The target is a DUF7344 domain-containing protein from Natronoarchaeum.

Target sequence: MNDDHPGGETEERTGNRRSAVSKSCAFGHLSSQRRRRLLWLVRQHGRISLPDAAEEVAVAEADVEITELDPEDVRDIYMMLYHSDVPRLASDDVVVYNQERDMIAPGENFQSVAEVLVQHFDEA

Starting binder sequence: PSEEIRELIRQAIPLLRRVIAEAEAEGGPQARETAREGKRLLAAVQGLGREDTPETRFAVKSAFWRFLVVVPANSETIKEAKKVMLQLSHAIR

Co-folded model of the target and the binder:
Amino acid sequence: MNDDHPGGETEERTGNRRSAVSKSCAFGHLSSQRRRRLLWLVRQHGRISLPDAAEEVAVAEADVEITELDPEDVRDIYMMLYHSDVPRLASDDVVVYNQERDMIAPGENFQSVAEVLVQHFDEA
Amino acid sequence: PSEEIRELIRQAIPLLRRVIAEAEAEGGPQARETAREGKRLLAAVQGLGREDTPETRFAVKSAFWRFLVVVPANSETIKEAKKVMLQLSHAIR
């Protein structure tokens, strides 16, 4: 609860530049379990490499240890994140992708989407 | 590096050398790419074995993920190498 926010968020949500993404848009981003898992990882780590995110998503989706994963399945998850999920999130500034480092970090609109994520979805 | 990481490096090196040798014997454009990426990855793994730093870890992860993406899993040696390297990548995350 951020009651002491200098801008008084509860009364100032209208026109709050930090919350540029509508709830409808946020739920669109959150409609995919893979995107939810990615956003949980970004929230937990602040910054995460796309390879590390792919490994964690693969472990979570398959519910097995890394030794039991098929590397080709992990490659496929990486490719889906790289070509689809990350660009979608980045297009609304939910995350920022640094291609040189292959790193994902919170974008300008991350917090507003993460608030909806936390309120409406389980981490696991 | 930790004992787990040292053991995975020890397993990875001969597999990567075998990937390279098999690709060089096969010949052709794809095999040349496999050999090139295998050599880059082998060098990175050897560097990590000499000194475990954020830079040598990054070199291994970068080279492995490129190898994973561009080298087809079309031989048992490549498949086995990818399995060991995935474990190493996870261990140094």
């Amino acid at each position: 609860m951020n009651d002491d926010h200098p801008g008084g968020e509860t009364e100032e949500r209208t026109g709050n530049r930090r919350s540029a993404v509508s709830k409808s848009c946020a739920f669109g981003h959150l409609s995919s379990q893979r995107r939810r898992r990615l956003l949980w990882l970004v929230r937990q780590h602040g910054r995460i490499s796309l390879p590390d995110a792919a490994e964690e998503v693969a472990v979570a989706e398959a519910d097995v240890e890394i030794t039991e994963l098929d590397p080709e399945d992990v490659r496929d998850i990486y490719m889906m994140l790289y070509h689809s999920d990350v660009p979608r999130l980045a297009s609304d500034d939910v995350v920022v992708y640094n291609q040189e480092r292959d790193m994902i970090a919170p974008g300008e609109n991350f917090q507003s989407v993460a608030e909806v994520l936390v309120q409406h979805f389980d981490e696991a | 590096p930790s004992e787990e990481i040292r053991e995975l490096i020890r397993q990875a090196i001969p597999l990567l050398r075998r990937v390279i040798a098999e690709a060089e014997a096969e010949g052709g454009p794809q095999a040349r790419e496999t050999a090139r990426e295998g050599k880059r990855l082998l060098a990175a793994v050897q560097g990590l074995g000499r000194e475990d730093t954020p830079e040598t870890r990054f070199a291994v992860k970068s080279a492995f993920w490129r190898f994973l993406v561009v080298v087809p899993a079309n031989s048992e040696t490549i498949k086995e190498a990818k399995k060991v390297m995935l474990q190493l990548s996870h261990a140094i995350r």

All structures and changes in binding described here are computed predictions rather than measurements.

## Variant 1: L68->F

The starting design is the first baseline. In its third helix, L68 rests against the target's P71 and R75. With L68->F, computed binding goes down sharply. The variant cannot be placed on the target with confidence, so its contacts are unknown. A rigid ring may be too bulky for the space that leucine fills.

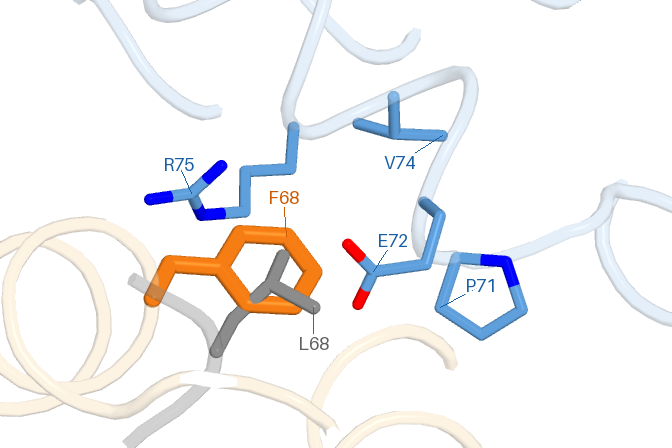
L68->F beside target P71, E72, V74 and R75, with the old side chain gray, the new one orange and target residues blue. Throughout, dashed lines are the polar contacts of just the one model drawn; the text goes by what most predictions agree on, which may be fewer bonds.

## Variant 2: L68->Y

L68->Y replaces the same leucine, next to target P71 and R75, with a ring bearing a hydroxyl. The predicted loss is large, and again no reliable binding arrangement emerges. The shared result suggests that aromatic bulk fits poorly here, with or without a polar tip.

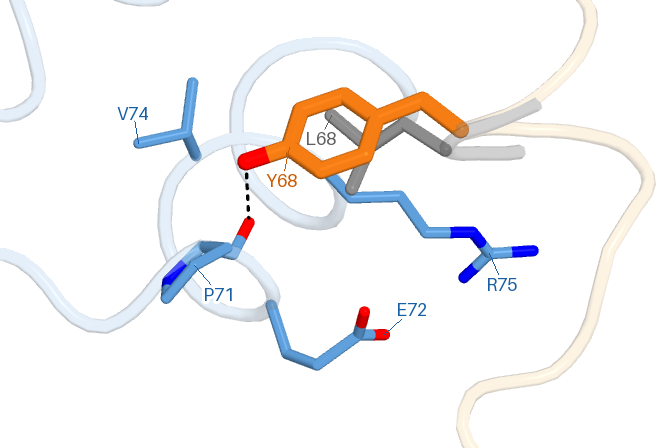
L68->Y with target P71, E72, V74 and R75.

## Variant 3: A73->L

Binder A73 lies in the loop between helices 3 and 4 and touches target E72. Under A73->L, predicted affinity falls steeply. Leucine still touches E72, while binder L86 gains contact with target L69 and binder K61 loses its salt bridge to target E55. These modest shifts do not explain so large a drop.

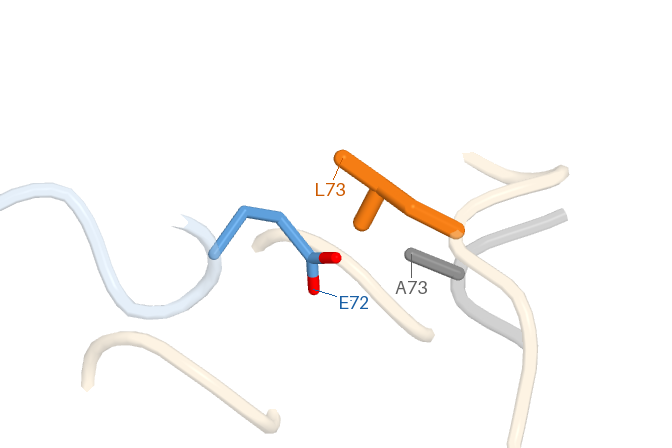
A73->L with target E72.

## Variant 4: Q87->L

In the binder's fourth helix, Q87->L replaces a polar side chain lying against target T67. Computed binding is essentially unchanged. Leucine meets both I66 and T67 of the target, but binder K61 and S89 lose their polar links to target E55. The added hydrophobic contact may offset those losses, and the baseline keeps glutamine.

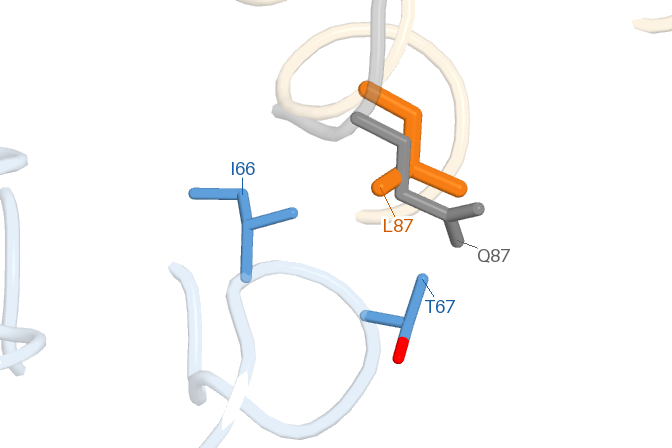
Q87->L with target I66 and T67.

## Variant 5: L68->K

L68->K puts a flexible, positive side chain where the binder's leucine meets target P71 and R75. The modelled interface deteriorates severely, leaving no dependable placement of the binder. Repulsion from R75 may contribute, but since the uncharged rings fare badly too, the site probably needs both the compact shape and the nonpolar character of leucine.

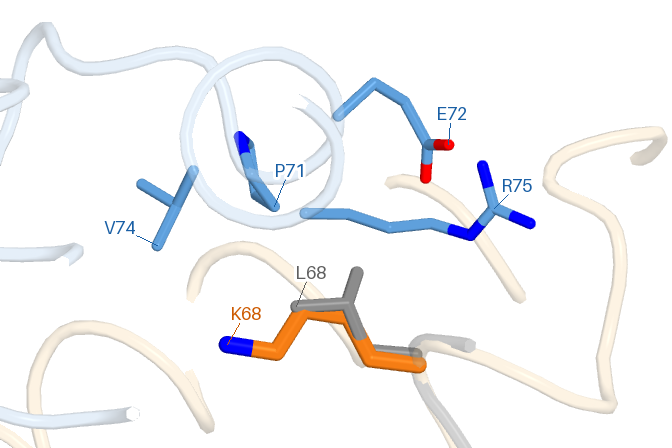
L68->K with target P71, E72, V74 and R75.

## Variant 6: L86->I

Binder L86, in helix 4, nestles among target E55, I66, P71 and V74. The L86->I variant is predicted to bind more weakly. Isoleucine retains P71 and V74 but no longer reaches E55 or I66, and binder K61 loses its salt bridge to target E55. Branching closer to the backbone probably leaves part of this site unfilled.

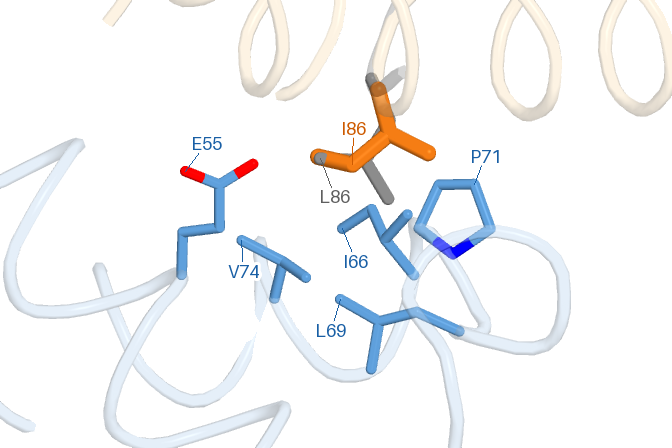
L86->I with target E55, I66, L69, P71 and V74.

## Variant 7: H90->R

One helical turn further along, binder H90 hydrogen-bonds to target E55 and touches I66. With H90->R, predicted affinity falls. Arginine lies against both residues and forms a salt bridge with target E56. Binder R93 also pairs with target D52, and binder L86 reaches target L69, but binder K61 loses its salt bridges to D52 and E55. The new charge pairs apparently do not make up for that disruption.

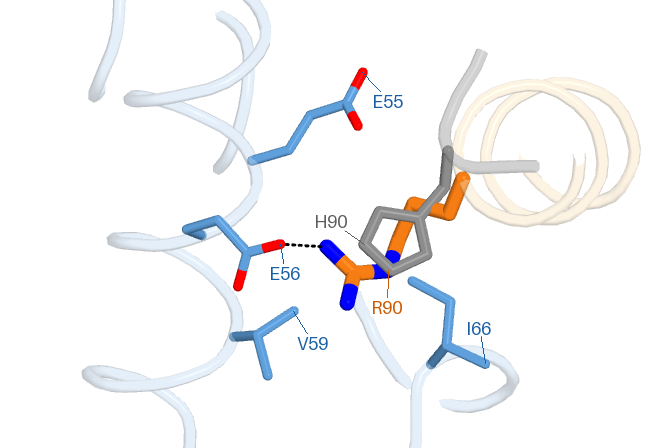
H90->R with target E55, E56, V59 and I66.

## Variant 8: H90->Y

H90->Y offers a larger, neutral ring in place of the histidine that contacts target E55 and I66. Computed binding goes up, and this variant becomes the baseline. Tyrosine hydrogen-bonds to target E56 and lies against E56, V59 and I66, while binder W65 gains contact with target E55. The likely advantage is that one side chain covers hydrophobic surface and also satisfies a neighbouring carboxylate.

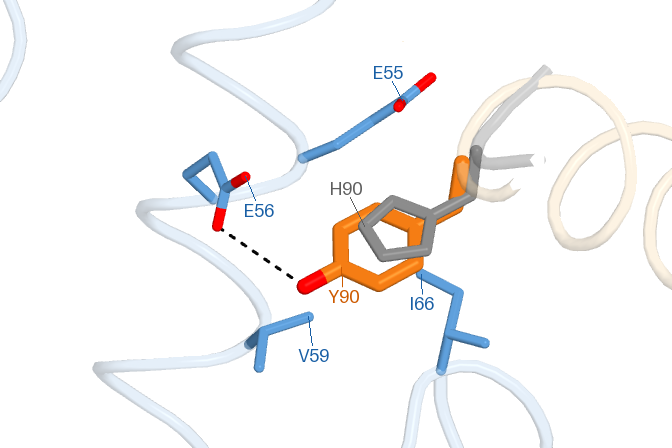
H90->Y with target E55, E56, V59 and I66.

## Variant 9: K61->I

K61, in binder helix 3, forms salt bridges with target D52 and E55. The substitution K61->I brings a large predicted loss. Isoleucine makes no persistent contact with the target. Binder W65 loses its hydrogen bond to target E55, and binder Y90 loses its bond to E56 and its contact with V59. New links from binder R93 to target D52, and a backbone hydrogen bond between binder L68 and target R75, do not compensate. Lysine probably both balances the acidic patch and steadies the contacts around it.

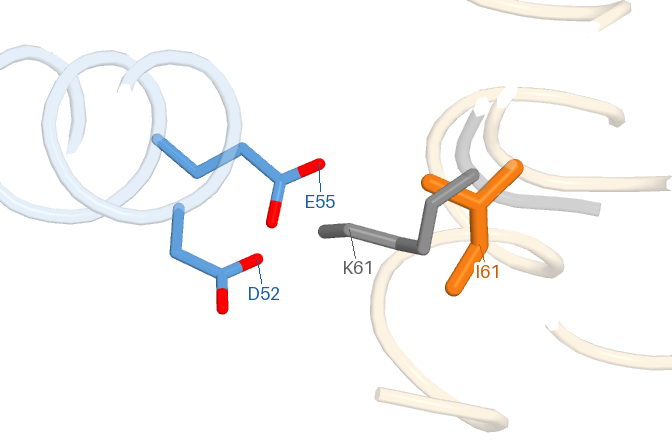
K61->I with target D52 and E55.

## Variant 10: K82->R

K82->R preserves the charge of a helix 4 residue that touches target P71 and forms a salt bridge with E72. The modelled interface deteriorates. Arginine keeps both interactions but brings its charge close to target R75. Binder L68 and L86 gain contacts, whereas binder W65 draws away from target A54 and E55, and binder A73 from E72. Repulsion between the arginines is a plausible cause.

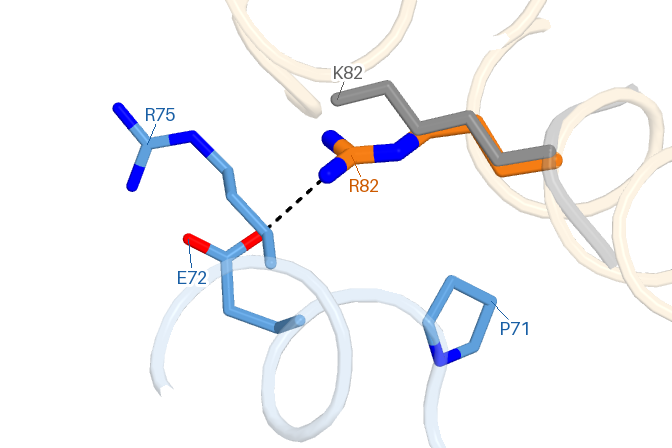
K82->R with target P71, E72 and R75.

## Variant 11: R93->Q

The binder's last residue, R93, forms a salt bridge with target E56. After R93->Q, predicted affinity holds roughly level, and the baseline stands. Glutamine instead touches target D52 and hydrogen-bonds to E55. A probably mobile chain end seems able to trade one polar interaction for another at little cost.

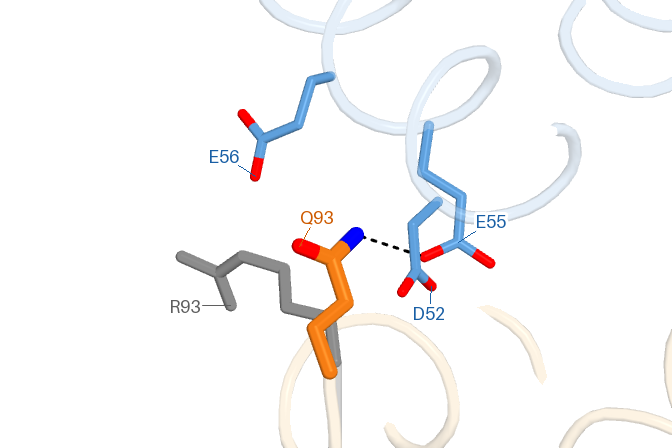
R93->Q with target D52, E55 and E56.

## Variant 12: S89->F

In binder helix 4, the small S89 hydrogen-bonds to target E55. With S89->F, computed binding goes down. The ring lies against target P51 and E55, and binder L86 reaches target L69, but E55 loses its interactions with binder K61 and W65 as well as the serine hydroxyl. Phenylalanine probably crowds out the polar partners that this carboxylate needs.

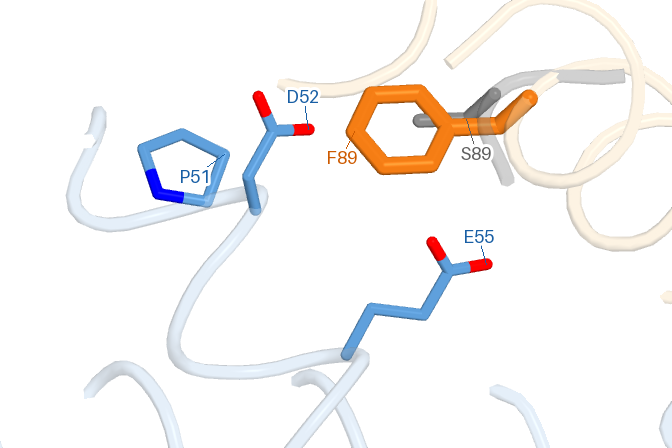
S89->F with target P51, D52 and E55.

## Variant 13: W65->Y

W65, in binder helix 3, spreads across target P51, A54, E55, V74, R75 and Y78 and hydrogen-bonds to E55. The W65->Y variant is predicted to bind more tightly and becomes the baseline, carrying Y90 forward. Tyrosine gives up A54 and R75 but preserves the other contacts, including the hydrogen bond. In addition, the binder's own E55 forms a salt bridge with target R101, and binder F58 settles against that arginine. The smaller ring may let helix 3 sit in a way that extends the interface to this target loop.

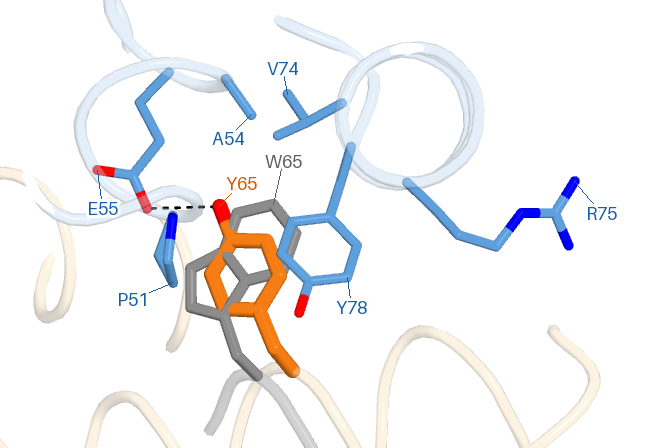
W65->Y with target P51, A54, E55, V74, R75 and Y78.

## Variant 14: L86->F

L86->F enlarges the binder residue seated among target E55, I66, P71 and V74. The result is a predicted loss. Phenylalanine keeps those neighbours and adds target L69, but binder Y90 parts from target E56, and the salt bridge between binder E55 and target R101 disappears. Together with the isoleucine variant, this suggests a site matched to leucine's shape, where extra bulk displaces other interactions.

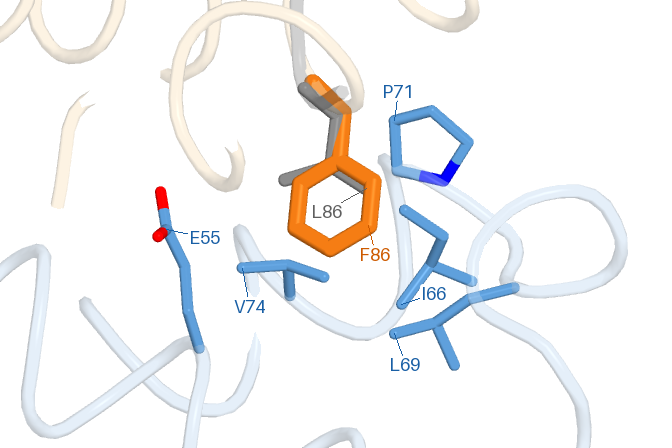
L86->F with target E55, I66, L69, P71 and V74.

## Variant 15: Y90->R

Binder Y90 now touches target E55, E56, V59 and I66 and hydrogen-bonds to E56. Y90->R leaves computed binding about where it was, so tyrosine stays. Arginine forms a salt bridge with E56 and keeps contact with I66. Unlike in variant 7, binder K61 retains its salt bridges, which may explain why arginine is tolerated here. Its value seems to depend on the surrounding design, which now includes Y65.

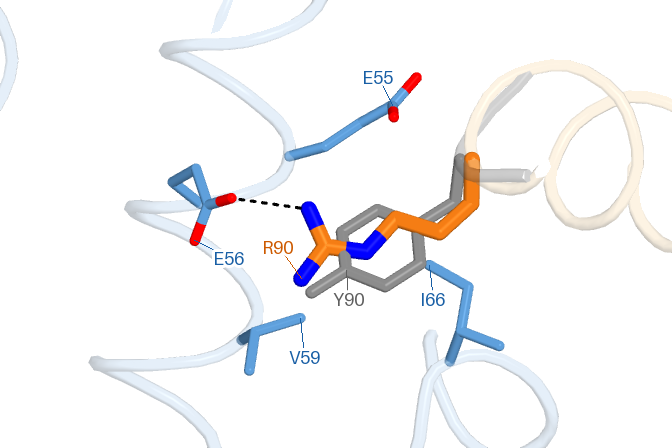
Y90->R with target E55, E56, V59 and I66.

## Variant 16: A73->I

A73->I places a branched side chain at the binder loop position touching target E72. Predicted affinity hardly moves, and alanine is retained. Isoleucine touches E72 without adding partners. The contacts do not explain the contrast with leucine, which was tested on an earlier baseline, but size alone is unlikely to account for it.

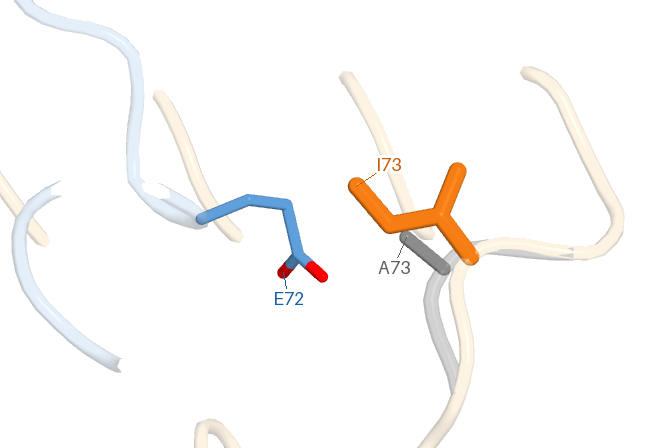
A73->I with target E72.

## Variant 17: K83->Q

K83, in binder helix 4, rests against target P71. With K83->Q, the modelled interface is neither clearly better nor worse, and the baseline keeps lysine. Glutamine maintains the P71 contact and adds a hydrogen bond to the backbone of target L69. The positive charge appears dispensable, and the new bond may merely replace one made with water.

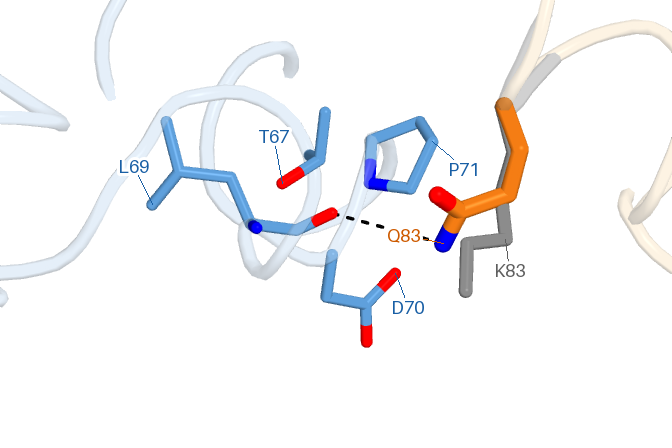
K83->Q with target T67, L69, D70 and P71.

## What the predictions favor

The best design overall is variant 13, which combines H90->Y and W65->Y. It is predicted to bind far more tightly than the starting design, and its interface is modelled with confidence.

Final binder sequence: PSEEIRELIRQAIPLLRRVIAEAEAEGGPQARETAREGKRLLAAVQGLGREDTPETRFAVKSAFYRFLVVVPANSETIKEAKKVMLQLSYAIR

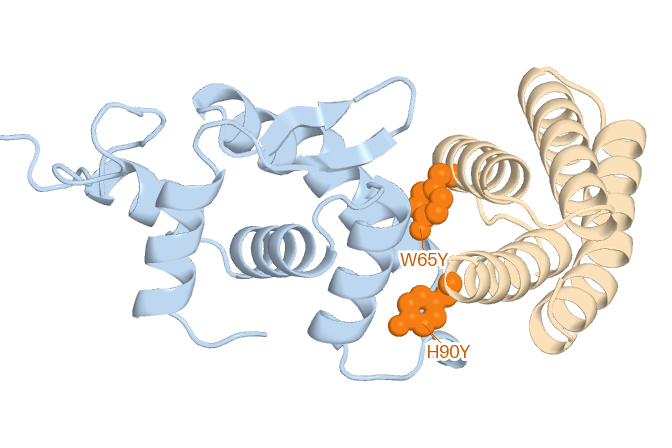
The whole final complex, with the target pale blue, the binder pale orange and the side chains that differ from the start as orange spheres.

The predictions favor a binder whose third and fourth helices combine closely fitted hydrophobic side chains with polar partners for the target's acidic residues. Leucine is preferred at binder position 68, against target P71 and R75, and at 86, among target E55, I66, P71 and V74. Tyrosine suits position 65, where it lies against target P51, V74 and Y78 and hydrogen-bonds to E55. It also suits position 90, where it covers target V59 and I66 and bonds to E56, although arginine does about as well alongside Y65.

Target D52 and E55 call for a positive partner such as binder K61, with the small, polar S89 also serving E55. Lysine is preferred at binder position 82, opposite target E72. Binder V69 against target Y78 and M79, and binder E55 and F58 against target R101, complete the interface, though none of these is varied. Binder positions 83, 87 and 93 each accept the alternative tried.

The substitutions to avoid are rings or lysine at binder position 68, isoleucine or phenylalanine at 86, a nonpolar replacement for K61, a bulky ring at 89, arginine at 82 and, for unclear reasons, leucine at 73. Against this target, an added contact tends to raise predicted affinity only when the polar network around target D52, E55 and E56 is preserved.